Biochemist: The target is a DUF2513 domain-containing protein from Mycolicibacterium: MTEPVSAAQNTLRSEILDAASHDWVPMIEVDQIVTQQQLAAGDGERFDLVTSVVRTMLQEGLVSVGDLPGDGAETPDWGLSPDASVERIRGMYVDRHGEPEEWQYRIWFGLALGGDVRATSAG

The starting binder is a nanobody, numbered sequentially along its chain: QVQLVESGGGLVQAGGSLRLSCAASGSTFRILGMGWYRQAPGKQREVVATSISRRLLFYADSVKGRFTISRDNDKNTVDLQMNNLKPEDTADYYCRALTLDTDGTIDAYWGQGTQVTVSS

Modelled complex:
């Protein structure tokens, strides 16, 4: 039996992956996808949608999240677990949503290519 | 320090077209977003179109379908193609850039503006 998946969750997930396939993605872009495509009716629904989708994408190894990479860096990466990354995002994006300079360009997503993380154990 | 230089303004007949260009120069760690704002006499400055990221664009409702913003990350330029111009588009147009400095600070820079006048 398949789990129900909301259209809003599918849309946001697909848009983040598409954006990440072209370049690193700042949190303002994630937030604006929700706004421009009308994926949430209010702030509570917006925050639940964003944190839920980001959590699953991190858990699935589809993206990494971190500060804007410096010279030589391959992808944004705080080096945190998915749950710890989501908690940091909540402290910035959710708790300080009215202070956009504290999150808009402080949180970045990159496509995770999965080389070292894709160690296979299934035969 | 970043300097922004706008060009391309002028006088044009209603229905005509203009292309504005903005070039960023100076030293910075990274340019995050670039865009265009305008201010008509006696009115508040308003956003026209912005490149929020290297890919995601935003347009004010009043200009959708008529204006097109484009960004060249190699040249650090942002252009605004303005088609089907109307008298209500008359304003000073300002380029704005957001930058990430070497100490992690995000700063906003503004150009000096370029005047667009659309005659009826």
């Amino acid at each position: 039996m398949t789990e129900p998946v909301s259209a809003a969750q599918n849309t946001l997930r697909s848009e983040i992956l598409d954006a990440a396939s072209h370049d690193w993605v700042p949190m303002i872009e994630v937030d604006q996808i929700v706004t421009q495509q009308q994926l949430a009716a209010g702030d509570g629904e917006r925050f639940d949608l964003v944190t839920s989708v980001v959590r699953t994408m991190l858990q699935e190894g589809l993206v990494s999240v971190g500060d804007l990479p410096g010279d030589g860096a391959e992808t944004p990466d705080w080096g945190l677990s998915p749950d710890a990354s989501v908690e940091r995002i909540r402290g910035m994006y959710v708790d300080r949503h009215g202070e956009p300079e504290e999150w808009q360009y402080r949180i970045w997503f990159g496509l995770a290519l999965g080389g070292d993380v894709r160690a296979t154990s299934a035969g | 320090q970043v300097q922004l230089v706008e060009s391309g303004g002028g006088l044009v007949q209603a229905g005509g077209s203009l292309r504005l260009s903005c070039a960023a120069s100076g030293s910075t760690f990274r340019i995050l977003g670039m865009g265009w704002y305008r201010q008509a006499p006696g009115k508040q400055r308003e956003v026209v179109a912005t490149s929020i990221s290297r890919r995601l664009l935003f347009y004010a409702d009043s200009v959708k379908g008529r204006f097109t913003i484009s960004r060249d990350n190699d040249k650090n330029t942002v252009d605004l193609q303005m088609n089907n111009l109307k008298p209500e588009d008359t304003a000073d147009y300002y380029c704005r850039a957001l930058t990430l400095d070497t100490d992690g600070t995000i700063d906003a820079y503004w150009g000096q503006g370029t005047q667009v006048t659309v005659s009826s």

Structural biologist: All structures and effects of sequence changes here are inferred from predictions rather than measured.

Biochemist: The first round is L56N, in the binder's CDR2. Describe its predicted binding consequence.

Structural biologist: Decline. A hydrophobic leucine becomes a polar amide, but neither version has a reliable position on the target, so contacts cannot explain the result. The starting binder remains the parent sequence.

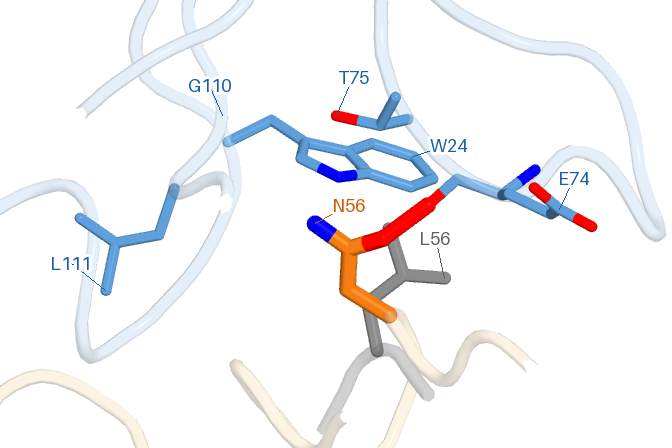
L56N, with the old binder overlaid on the new pose, showing the old side chain in gray, the new one in orange, and target Trp24, Glu74, Thr75, Gly110 and Leu111 in blue. Here and below, any dashes link polar atoms that lie close in one sampled model; only those that persist from model to model count as bonds in the text.

Biochemist: Classify the predicted effect of S53T, also in CDR2, on affinity: enhancing, neutral or detrimental?

Structural biologist: Detrimental. Threonine keeps the hydroxyl and adds a methyl group. The binder's placement is uncertain with either residue, so I can offer no structural reason. Ser53 stays.

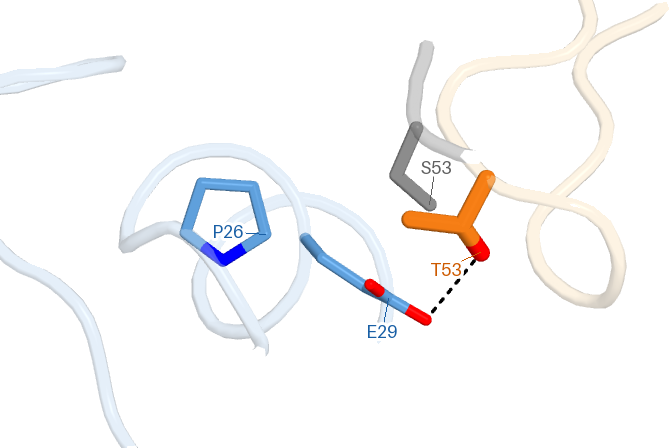
S53T beside target Pro26 and Glu29.

Biochemist: I'm deciding whether to order the CDR3 variant L100A. Is it expected to bind better or worse than the parent sequence?

Structural biologist: Far better; predicted binding improves sharply. The binder now has a well-defined position, in which its Ala100 just grazes target Leu68. So light a contact is unlikely to explain the gain, and I suspect the larger leucine obstructs this arrangement. L100A joins the parent sequence.

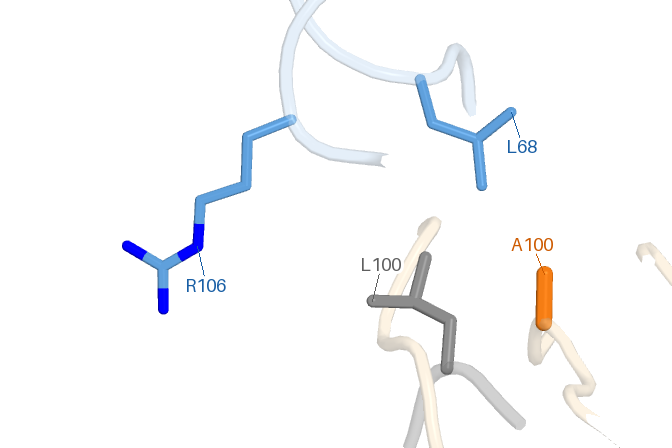
L100A with target Leu68 and Arg106.

Biochemist: Rate G104N, further along CDR3: helps, hurts or neutral?

Structural biologist: It hurts, by prediction. Binder Gly104 only brushes the target loop of Leu68, Pro69 and Gly70. Asparagine rests against Leu68 and hydrogen-bonds to the backbone of Leu68 and Pro69.

However, binder Arg30 also turns to that loop, giving up its salt bridge with target Asp23, while binder Phe29 leaves target Gly70 and Asp71. The new bonds may not repay those losses. Gly104 is retained.

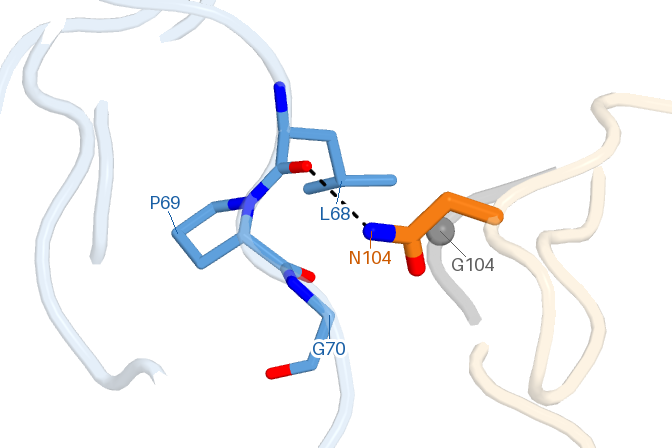
G104N next to target Leu68, Pro69 and Gly70.

Biochemist: With Ala100 in place, is S53T harmful or helpful?

Structural biologist: Very harmful, according to the prediction. Binder Ser53 hydrogen-bonds to Glu29 on a target helix. Threonine presses against target Pro26 and Glu29 without that bond, and binder Phe29 loses its contacts with target Gly70 and Asp71. The extra methyl probably keeps the hydroxyl from lining up with the carboxylate. The parent sequence is unchanged.

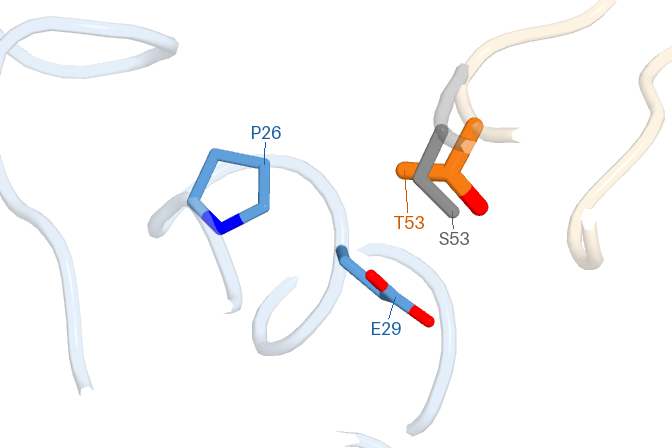
S53T with target Pro26 and Glu29.

Biochemist: The next round is F58V, in CDR2. What is the modelled consequence for binding?

Structural biologist: Improvement. Binder Phe58 only skims Gln32 and Gln36 on the target helix, whereas valine settles against Gln32. A compact, branched side chain seems to fit this surface better than a large ring, even though binder Ile106 loses contact with target Leu68. F58V is carried forward.

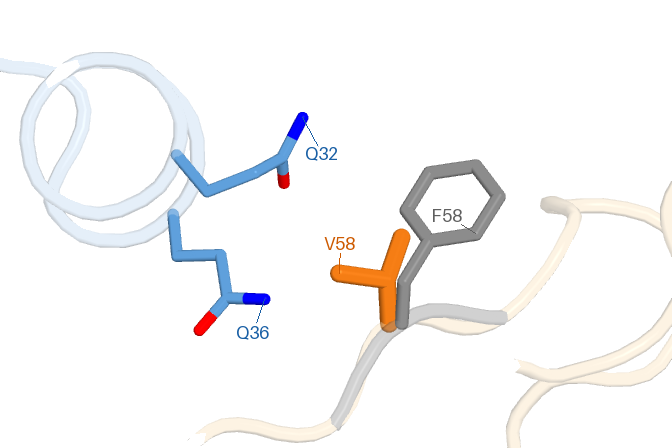
F58V alongside target Gln32 and Gln36.

Biochemist: How would you classify S53T now that the parent sequence has Val58: enhancing, neutral or detrimental?

Structural biologist: Detrimental to predicted affinity. Again the hydrogen bond to target Glu29 gives way to packing against Pro26 and Glu29. Binder Ile106 regains target Leu68, which apparently does not compensate. We keep serine.

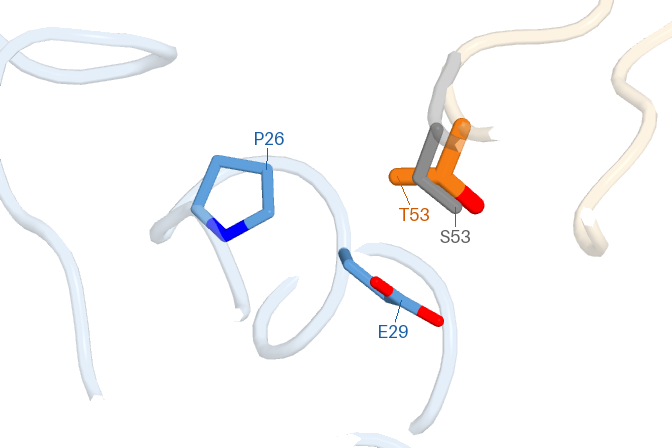
S53T near target Pro26 and Glu29.

Biochemist: Suppose I order R30N, in CDR1. Should I expect better or worse binding?

Structural biologist: Far worse; predicted binding drops steeply. Binder Arg30 forms a salt bridge with target Asp23, and with asparagine the whole binder can no longer be placed reliably. Asparagine is shorter and uncharged, so it plausibly lacks both the reach and the attraction for that acidic loop residue. Arg30 stays.

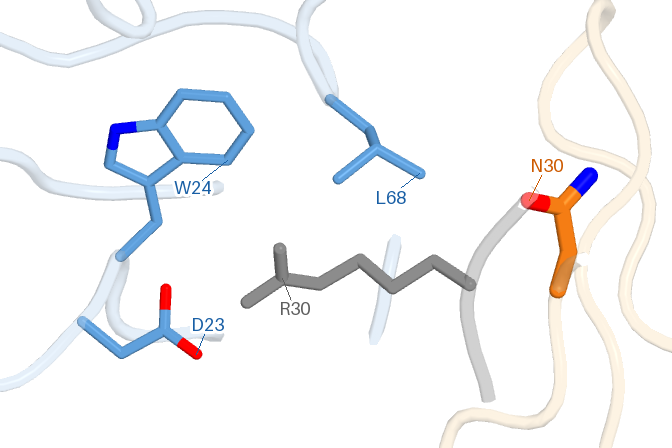
R30N with target Asp23, Trp24 and Leu68.

Biochemist: Does I52V, in CDR2, help, hurt or come out neutral?

Structural biologist: It comes out neutral in the model. Binder Ile52 lies against target Ile28 and Gln32, and its backbone hydrogen-bonds to target Tyr105. Valine, a carbon smaller, loses Gln32 but keeps the rest.

Elsewhere, binder Leu32 and Ile106 pick up target Leu68, while Ile106 leaves target Tyr105. These exchanges may roughly cancel. The parent sequence keeps Ile52.

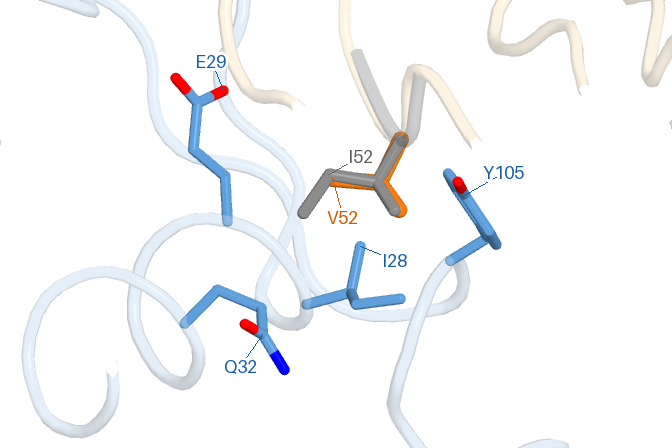
I52V among target Ile28, Glu29, Gln32 and Tyr105.

Biochemist: Is the CDR1 mutation F29L harmful or helpful?

Structural biologist: Neither, as far as the prediction goes. Binder Phe29 rests on target Gly70 and Asp71, while leucine finds no lasting partner. Binder Arg30 trades its salt bridge with target Asp23 for a hydrogen bond to the backbone of target Pro69.

Meanwhile, binder Arg55 gains a salt bridge with target Glu29, and binder Ile106 meets target Leu68. Even the loss of Arg30's salt bridge seems tolerable when other contacts form. F29L is not adopted.

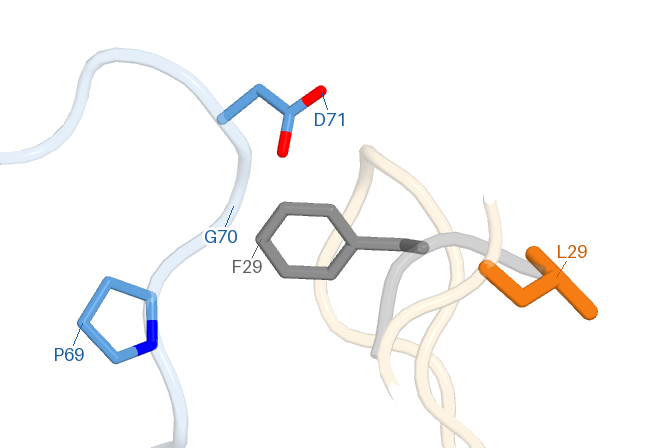
F29L beside target Pro69, Gly70 and Asp71.

Biochemist: Give me a verdict on the predicted effect of R30Y on binding.

Structural biologist: Decline. Tyrosine replaces the salt bridge to target Asp23 with a hydrogen bond, and lays its ring against target Leu68 and Trp108. Its reach may explain why the setback is milder than with asparagine, but the added packing does not appear to make up for arginine's charge. Arg30 remains.

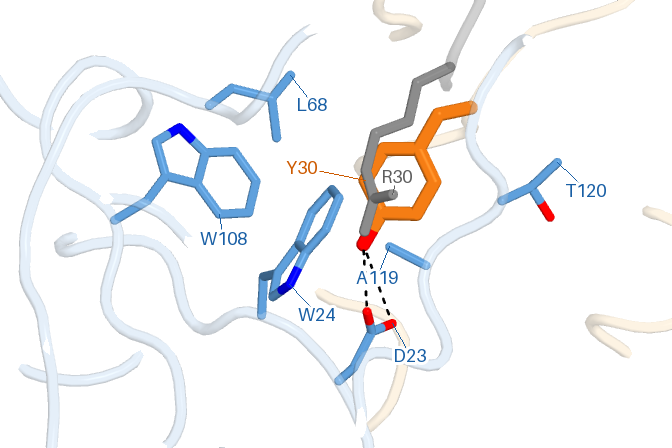
R30Y with target residues including Asp23, Trp24, Leu68 and Trp108.

Biochemist: Back in CDR2, is V58H enhancing, neutral or detrimental for affinity?

Structural biologist: Strongly detrimental, as modelled. Valine's packing against target Gln32 is reduced to glancing contacts with Gln32 and Gln36, much as with phenylalanine. Both rings seem a poor match for this stretch of helix, though the contacts alone don't account for so large a drop. Val58 stays.

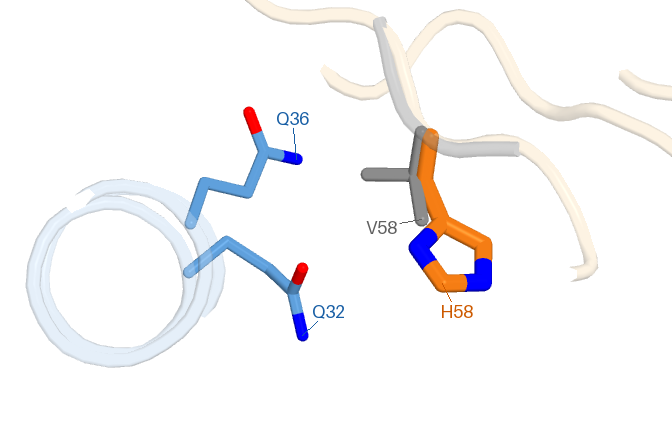
V58H next to target Gln32 and Gln36.

Biochemist: I'm considering an order for L57S, next door. Would it bind better or worse than the parent sequence?

Structural biologist: Better; computed binding improves. Binder residue 57 hydrogen-bonds to target Gln36 through its backbone with either side chain, so the contacts don't explain the gain. Serine might suit an exposed position better than leucine, but that is conjecture. L57S enters the parent sequence.

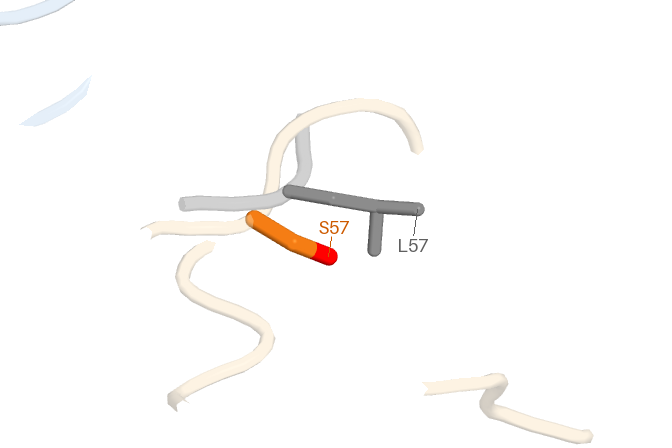
L57S, with no target residue near enough to be drawn.

Biochemist: This round combines L98V and G104L in CDR3. Rate the pair: helps, hurts or neutral?

Structural biologist: It helps, in the prediction. Binder Val98 sits against target Tyr105, as Leu98 does. Binder Leu104 leans on target Pro69 and Gly70, where glycine has no persistent contact. Binder Leu32 also gains target Leu68, while binder Phe29 loses target Gly70.

Nonpolar packing may suit this target loop better than asparagine's hydrogen bonds, but neither mutation appears alone, so the credit cannot be divided. Both are carried forward.

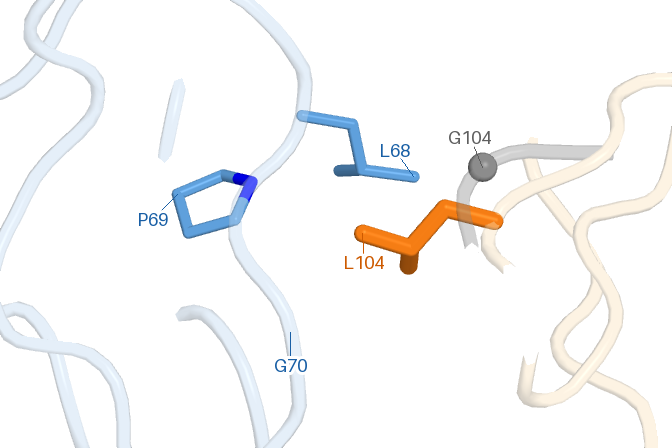
G104L with target Leu68, Pro69 and Gly70.

Biochemist: What about S53Y in CDR2, harmful or helpful?

Structural biologist: Harmful, the model suggests. Tyrosine spreads over target Asp23, Trp24, Pro26 and Trp108 but gives up the hydrogen bond to Glu29. Binder Arg54, Val58 and Ile106 gain packing against target Asp23, Gln36 and Arg106, respectively.

Against that, the backbones of binder Ile52 and Ser57 lose their hydrogen bonds to target Tyr105 and Gln36, and binder Arg55 leaves target Ala19. The bulky ring probably pushes CDR2 out of register. Ser53 is kept.

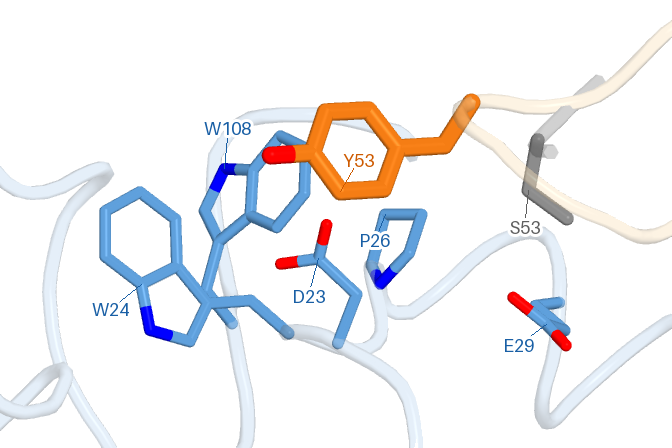
S53Y among target Asp23, Trp24, Pro26, Glu29 and Trp108.

Biochemist: Sum up the predicted binding consequence of R55K, in the same loop.

Structural biologist: None. Lysine preserves the salt bridge with target Asp18 and the packing against Ala19, while dropping arginine's packing and hydrogen bond with target His22. That suggests the positive charge matters more than the histidine contact. The parent sequence retains Arg55.

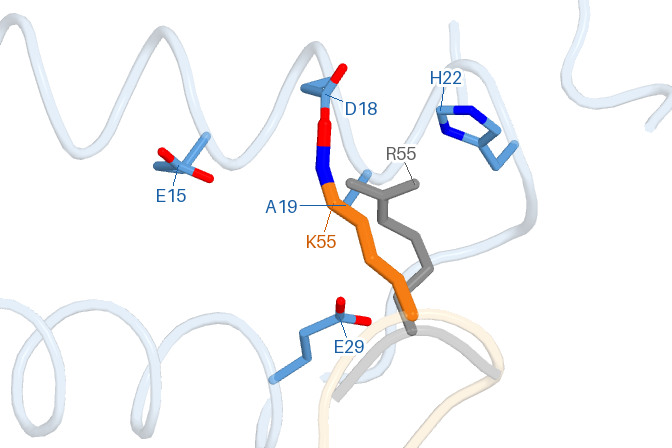
R55K with target Glu15, Asp18, Ala19, His22 and Glu29.

Biochemist: Which design comes out best overall?

Structural biologist: The one carrying L57S, F58V, L98V, L100A and G104L. It is predicted to bind far better than the starting nanobody, with a confidently modelled interface. Its sequence is: QVQLVESGGGLVQAGGSLRLSCAASGSTFRILGMGWYRQAPGKQREVVATSISRRLSVYADSVKGRFTISRDNDKNTVDLQMNNLKPEDTADYYCRAVTADTDLTIDAYWGQGTQVTVSS

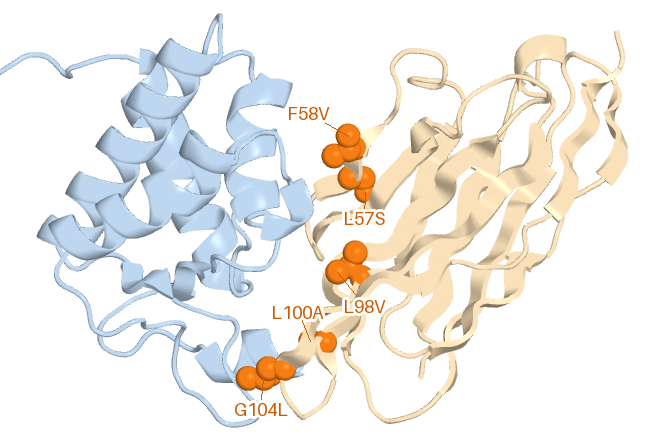
The whole final complex, with the target in pale blue, the binder in pale orange and the side chains that differ from the start as orange spheres.

Biochemist: So what does this target want from a binder?

Structural biologist: The predictions favor positive charges facing its acidic residues. Binder Arg30 and Arg54 pair with target Asp23, binder Arg55 with target Asp18, and binder Arg96 with target Glu101. Lysine serves about equally at 55, while the roles of 54 and 96 rest on modelled contacts alone.

They also favor a close-fitting CDR2 along the target helix from Ile28 to Gln36. On the binder, that means isoleucine or valine at 52, serine at 53 to hydrogen-bond with target Glu29, leucine at 56, serine at 57 and valine at 58. The backbones of 52 and 57 supply further hydrogen bonds.

Nonpolar binder residues Leu32, Val98, Leu104 and Ile106 cover the target's Leu68 to Gly70 loop and its aromatic Tyr105 and Trp108. Alanine rather than leucine at binder position 100 brings the largest predicted gain, perhaps by making room.

The binder choices to avoid, on these predictions, are threonine or tyrosine at 53, phenylalanine or histidine at 58, asparagine or tyrosine at 30, and asparagine at 104 or, less certainly, 56. Extra packing tends not to pay when it displaces the hydrogen bonds that seat CDR2.